The target is the curli-like amyloid fiber formation chaperone CsgH from Rhizobiaceae, possibly a single domain of it: MNGQTILGNSSDPRIKACGVRIGGQEMATLRPFIEGAADLNGSFALSIAKQSPGGSSTTSQKNRFSEGSLGDTQVVINRPGRVRITLVVTDDAGKTLCDLDQTIELSQPMTRI

The starting design is an 86-residue minibinder: ELLKYEEDNVTVTATADDKGKVTVTVKKDGKEVFEVTHTFGQKNPKLTLTPDKKKKTYTVTAKSDDGTHTFTVRENDDGTATWYVQ

Predicted complex (target, then binder):
């Protein structure tokens, strides 16, 4: 079972790819990431706005990162729903490394019912 | 509303505004490790903060006329966080 990757934008040559990986069957698992130079340090902000039949919710997280990795950061949320994903990754000098603003649909698990 | 949990070098706070915006902040040695904001759309929620030192989890329960909702923040071994939102 392969997940979905939502690619962000970067103009920094130290970044090969960035974005949010979405996985999980019953629950959606959203993992922000950057790939590139291993000596990057900074901070990131992830925001998830979800709308579903049961209502709406918004979560925002801010954290630091080091060594070119956002670590095991993830958000686990219920399926289904319409989610707006915003990710901004910034190095310690204030330069934006990654910018993402995308809206997607989280469907019910495809391999069951 | 402000809830606070302190033990060892860790401080966890949970606040809510009257629109149901809940903010959880974790600090270690006075430095912010992470901050999570979550909004359930509840009016004037009453908060309970339940830490679990062994699991390194912090569960916020928000109770209002519209019902009860929870979310749990887990501190990962690498200092990042996992958020569980129901």

The site centers on two target strands, S56 to N63 and Q74 to N78, and the loop from L70 to T73 that leads into the second. Binder strand 4 pairs with the first through backbone hydrogen bonds from E35, T37 and T39. Binder strand 8 pairs with the second through A81, W83 and V85, while the binder's N76, D78 and T80 hydrogen-bond to the loop's backbone. All structures here are modeled, and every verdict on binding is a prediction drawn from them, not a measurement. Each candidate is made from the best design so far, called the incumbent.

The first candidate combines E35->D in strand 4 with N76->H in strand 7, and predicted binding is greatly reduced. In the incumbent, E35 pairs its backbone with target K62, and N76 hydrogen-bonds to the backbone of target D72. Aspartate suits strands less well than glutamate, and histidine is bulkier than asparagine, so either could be responsible. The candidate cannot be placed reliably on the target, leaving no new contacts to inspect.

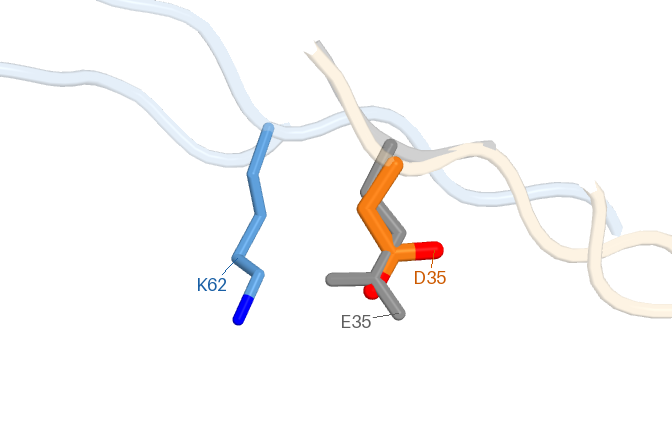
The E35->D change beside target K62, with the old side chain in gray, the new one in orange and the target in blue. These views use one predicted model apiece and draw its polar contacts as dashes; only those that persist from model to model count as bonds in the text.

With H38->F and D78->P, the design is expected to be a much weaker binder. H38, in strand 4, lies against target T59, and the loop residue D78 hydrogen-bonds to the backbone of target D72. Neither replacement has a polar side chain, and proline also constrains the loop. These are only possible causes, since the new binding geometry is uncertain.

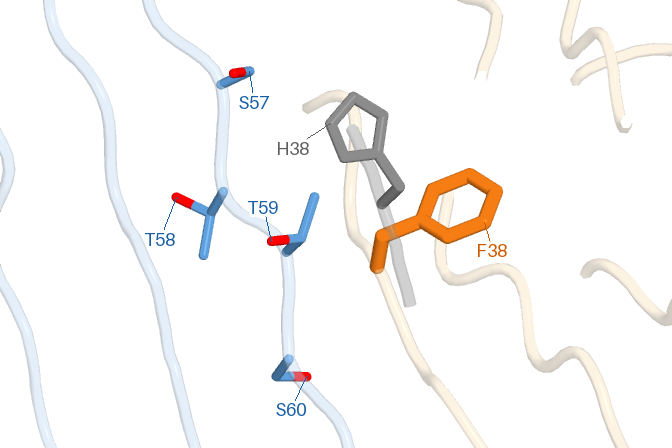
The H38->F change with target S57, T58, T59 and S60.

Pairing E35->H with V85->A is computed to be unfavorable. E35 makes its backbone bond to target K62, while V85 pairs with target V76 and rests against I77. Alanine would plausibly give up some of that hydrophobic contact, but no dependable complex emerges, and the two changes cannot be separated.

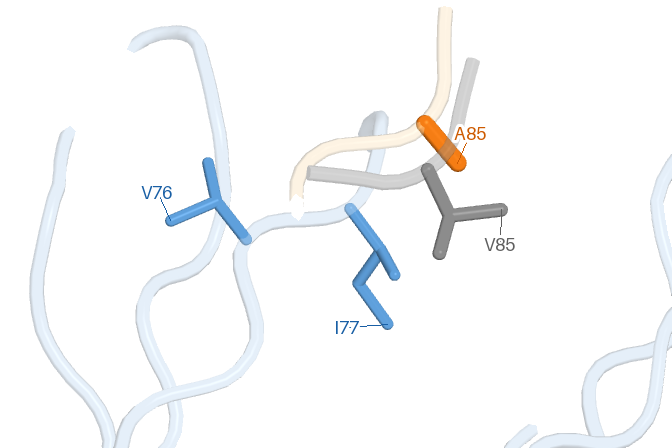
The V85->A change with target V76 and I77.

The next candidate carries V36->K, D78->N and Y84->F, and predicted binding falls sharply. Originally V36 sits against target Q61, Y84 against target V76, and D78 close to the like-charged target D72. Neutralizing D78 looks attractive on paper, but any benefit is lost in this combination, which also puts a long, charged lysine in place of a compact valine. The model gives no clear placement to tell these effects apart.

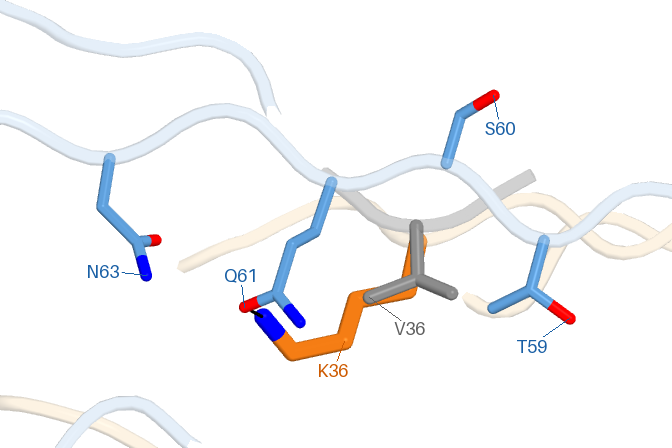
The V36->K change with target T59, S60, Q61 and N63.

On its own, N76->H reduces predicted binding. The bound arrangement is again uncertain, but a histidine ring may be unable to reproduce asparagine's hydrogen bond to the backbone of target D72. The loss is smaller than when E35->D accompanies it, suggesting that the aspartate carries a cost of its own.

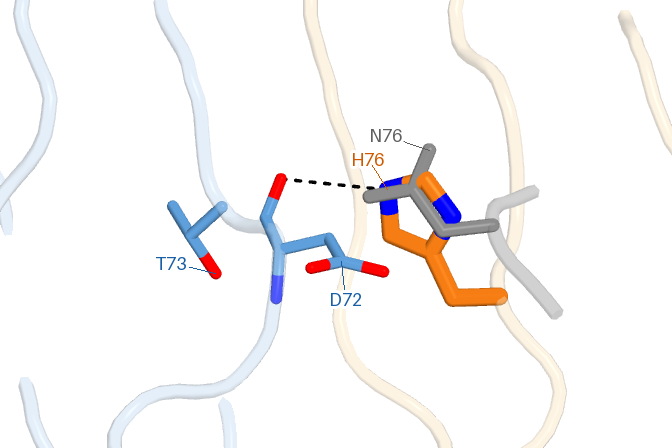
The N76->H change with target D72 and T73.

D78->E is computed to be unfavorable. Glutamate keeps the negative charge near target D72 and adds a carbon, which may misalign the hydrogen bond that D78 makes to that residue's backbone. No reliable structure confirms this, but even a conservative change can matter where geometry is tight.

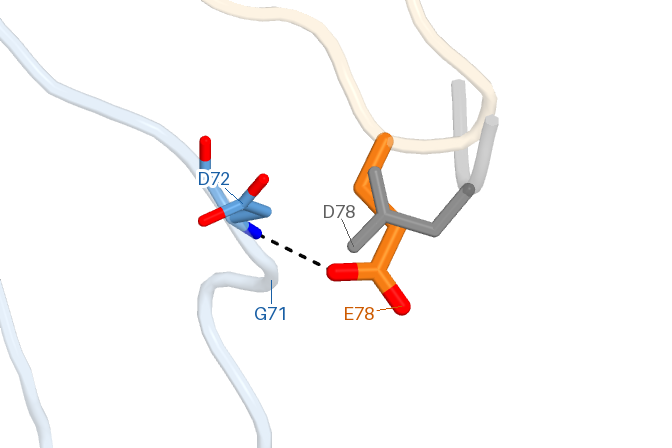
The D78->E change with target G71 and D72.

Three changes in strand 8, G79->V, T82->D and V85->L, give what is expected to be a much weaker binder. In the incumbent, G79 grazes target N63, T82 lies against target Q74, and V85 meets target I77. Lost glycine flexibility, a poor strand former at 82 or a reshaped side chain at 85 could each disturb the pairing. With the complex unresolved, none can be singled out.

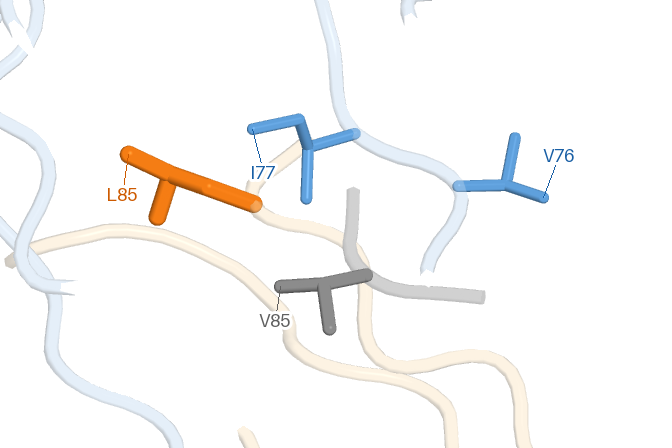
The V85->L change, with the candidate laid onto the incumbent's pose, beside target V76 and I77.

With A81->F and Y84->H, also in strand 8, predicted binding is essentially unchanged. A81 has a backbone bond to target Q74, whereas F81 only brushes target Q61, N63, T73 and Q74. H84 keeps the contact with target V76 and adds M27, and binder F34 gains contact with target Q61. Gains and losses may cancel, and the starting design remains the incumbent.

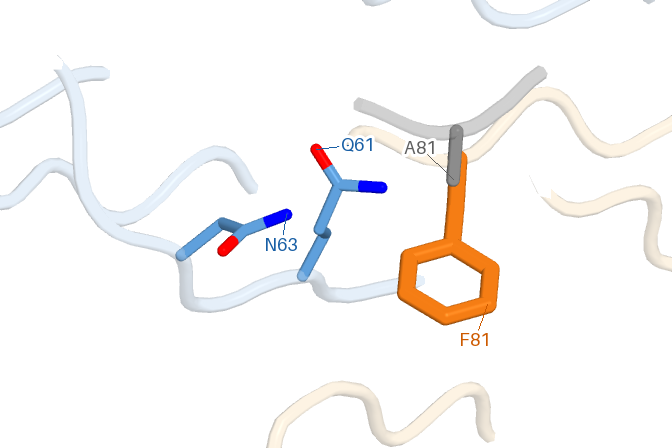
The A81->F change with target Q61 and N63.

E32->D improves predicted binding. This residue sits in a loop just before strand 4 and makes no lasting contact with the target as either glutamate or aspartate, so the contacts do not explain the gain. The candidate becomes the incumbent, and D32 is carried forward.

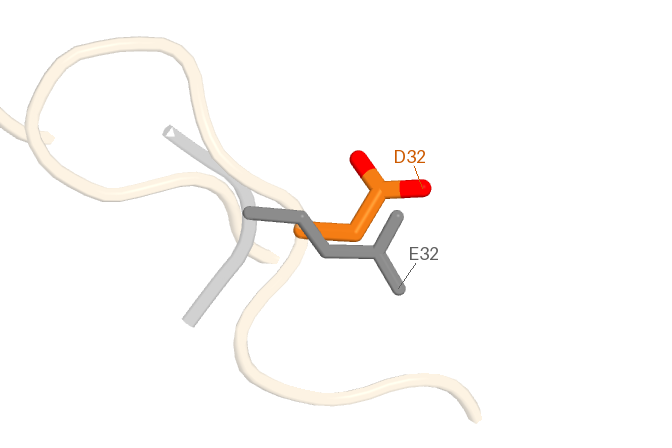
The E32->D change, with the old binder laid onto the new pose and no target residue near enough to draw.

Q86->V, at the end of strand 8, is expected to make a weaker binder. Glutamine lightly touches target N78, and valine makes only glancing contact with target M27 and N78. Farther along the strand, binder T80 loses its hydrogen bond to the backbone of target T73, which may matter more than anything at position 86 itself.

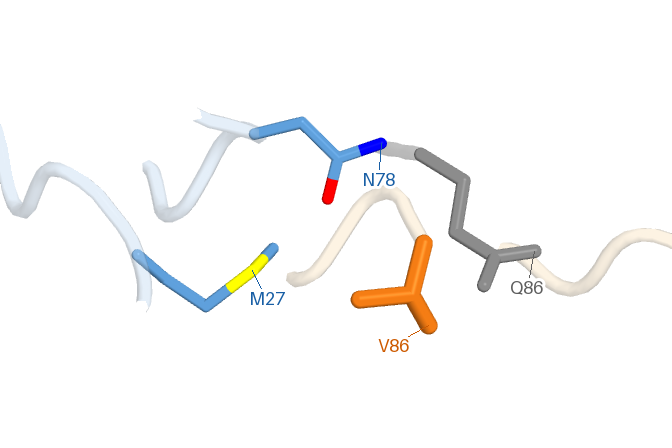
The Q86->V change with target M27 and N78.

After T80->E, predicted binding is greatly reduced. In the incumbent, T80 nestles against target T73 and hydrogen-bonds to its backbone. Glutamate is longer, lacks the hydroxyl and would bring another negative charge toward target D72. The candidate has no trustworthy placement, but the result suggests that this spot suits a short polar side chain.

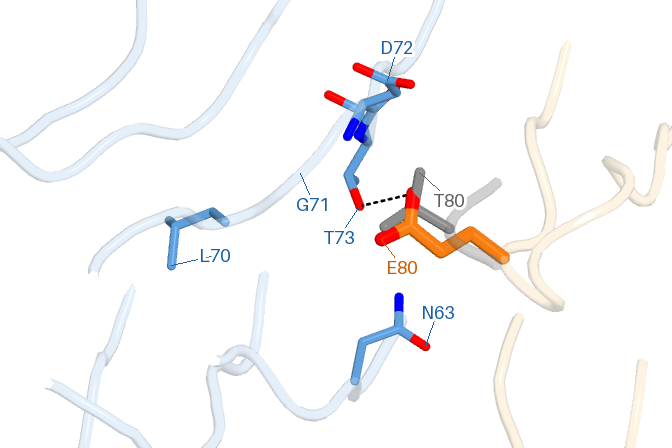
The T80->E change with target N63 and the loop from L70 to T73.

Combining N76->R with V85->K is computed to be strongly unfavorable. Arginine might seem a natural partner for target D72, but N76 bonds to that residue's backbone, and a larger side chain may fit poorly, as histidine apparently does. Lysine, meanwhile, puts a charge where V85 meets the hydrophobic target I77. Both readings are inferences, as the model settles on no clear complex.

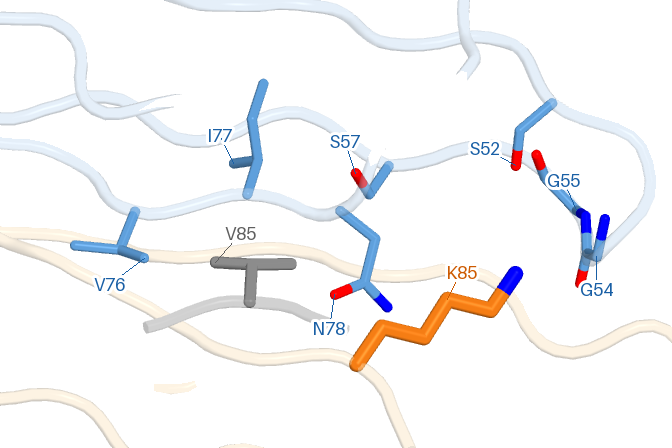
The V85->K change, with the candidate laid onto the incumbent's pose, among target residues including S57, V76, I77 and N78.

A candidate with E1->L, G41->T and W83->A is expected to be a much stronger binder. Position 1 has no persistent target contact before or after. G41, in the loop following strand 4, has none either, but T41 lies against target S56 and hydrogen-bonds to both its backbone and its side chain. A83 keeps the backbone bonds to target Q74 and V76 while giving up tryptophan's contacts with T59 and V75. Binder V85 now reaches target T59, and binder F34 gains contact with target N63.

Threonine may extend the interface, and removing the bulky tryptophan may let the strands settle, but no change is tested alone. All three pass into the new incumbent.

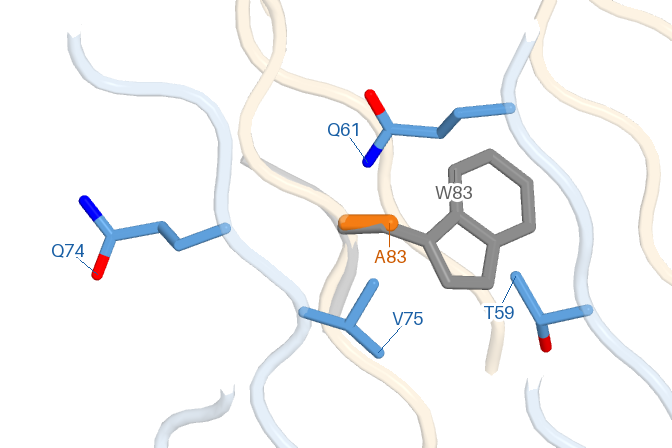
The W83->A change with target T59, Q61, Q74 and V75.

E35->A reduces predicted binding by a wide margin. The backbone bond to target K62 survives, but the neighboring binder residue F34 loses its contact with target N63. Glutamate may support the strand or offer a well-placed negative charge near K62, although no salt bridge is seen. Charge alone is probably insufficient, given how the earlier candidate with aspartate fares.

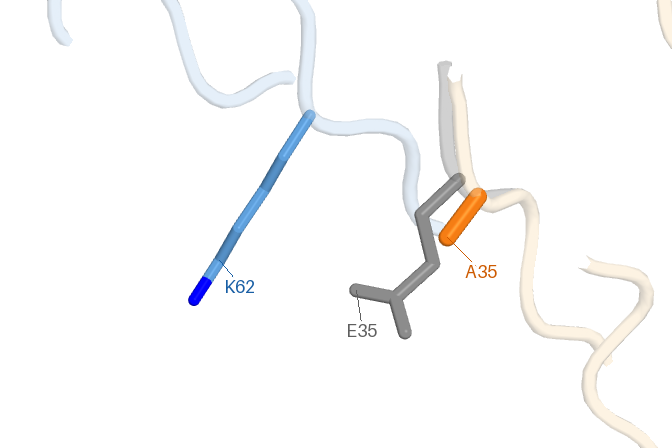
The E35->A change with target K62.

Together, T80->V and A81->I are computed to be highly unfavorable. In this incumbent, T80 hydrogen-bonds to the backbones of target D72 and T73, and A81 pairs with target Q74. Valine has threonine's shape without its hydroxyl, so the loss fits a need for that group. Isoleucine could also contribute, and the candidate's position on the target is too uncertain to decide.

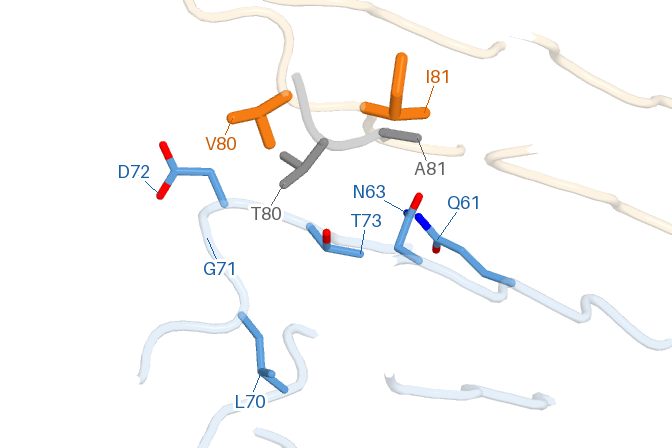
The T80->V and A81->I changes with target Q61, N63 and the loop from L70 to T73.

F71->L in strand 7 with T82->E in strand 8 leaves predicted binding much reduced. L71 loses phenylalanine's faint contact with target T59. E82 stays against target Q74 and adds a hydrogen bond to it, and the backbone of binder G79 gains one to target N63. However, binder T41 loses its close fit against target S56, as do binder N76 and D78 against target D72. The extra hydrogen bonds apparently fail to compensate for looser packing elsewhere.

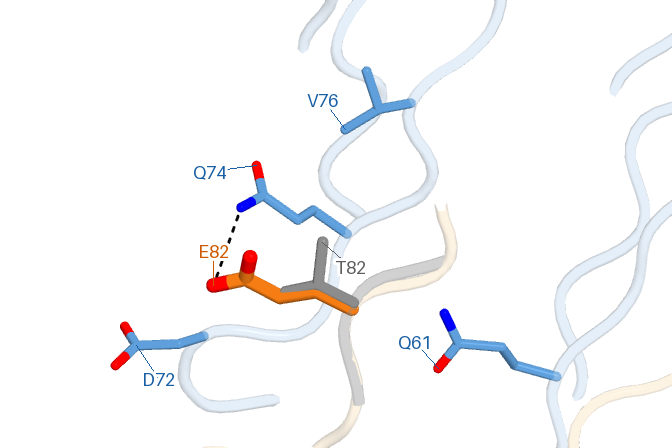
The T82->E change with target Q61, D72, Q74 and V76.

With V36->M, the design is expected to be a weaker binder. Methionine lies against target Q61 as valine does, and binder F71 gains contact with target T59, so the contacts offer no clear cause. One possibility is that the beta-branched valine better holds strand 4 in shape, which would also fit the earlier candidate carrying lysine.

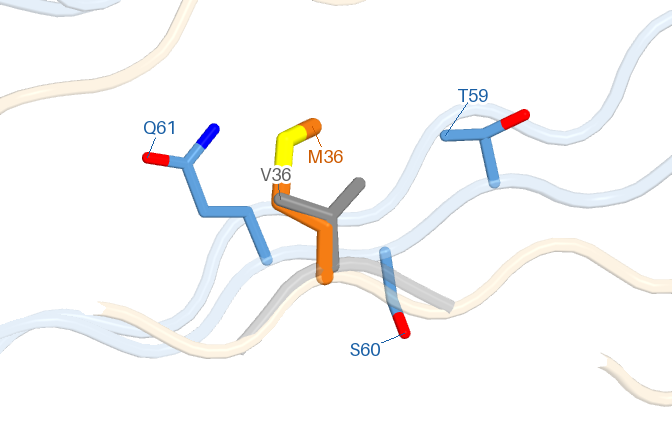
The V36->M change with target T59, S60 and Q61.

Pairing V33->K with A83->V is computed to be favorable. V33, in the loop before strand 4, only skims target N63 and R64, whereas K33 hydrogen-bonds to N63 through its own backbone. V83 retains the backbone bonds to target Q74 and V76 and restores contact with V75, plausibly supplying hydrophobic surface without tryptophan's bulk. Either change could account for the gain, and both are kept.

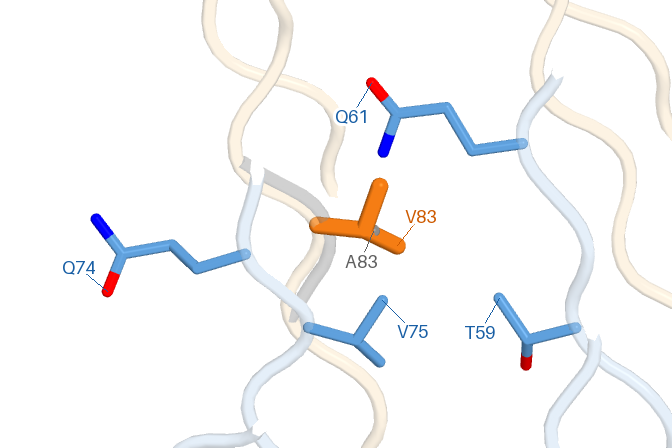
The A83->V change with target T59, Q61, Q74 and V75.

That candidate is the best overall and is expected to be a much stronger binder than the start. It carries E1->L, E32->D, V33->K, G41->T and W83->V: LLLKYEEDNVTVTATADDKGKVTVTVKKDGKDKFEVTHTFTQKNPKLTLTPDKKKKTYTVTAKSDDGTHTFTVRENDDGTATVYVQ

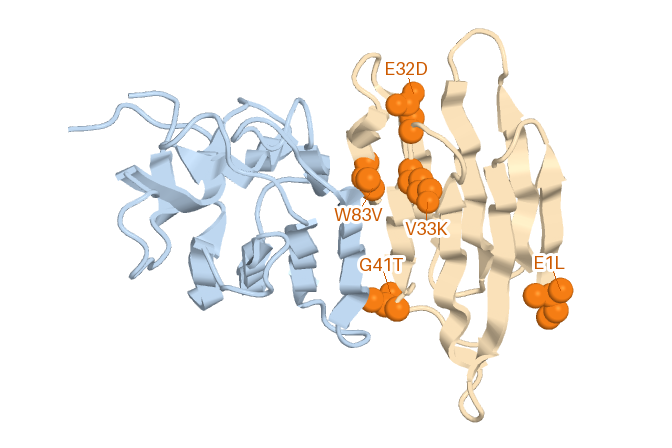
The whole final complex, with the target in pale blue, the binder in pale orange and the side chains that differ from the start as orange spheres.

For this target, the predictions favor a binder that pairs backbone to backbone with both target strands, through positions 35, 37 and 39 on one side and 81, 83 and 85 on the other. Along these strands they favor glutamate at 35 and compact valines at 36, 83 and 85, against target Q61, V75 and I77 respectively, though the evidence for 83 and 85 comes only from combined changes. At the target's D72 and T73, they favor short polar side chains able to bond to backbone, namely the binder's N76, D78 and T80. Threonine at 41, beside target S56, and lysine at 33, beside target N63, belong to favorable combinations, while D32 helps for reasons the contacts do not reveal.

The predictions argue against enlarging the side chains at 76, 78 and 80, removing the hydroxyl at 80, replacing E35, or putting a long side chain at 36 or valine at 86. An added hydrogen bond or a promising charge is no guarantee of better predicted binding when the surrounding fit suffers.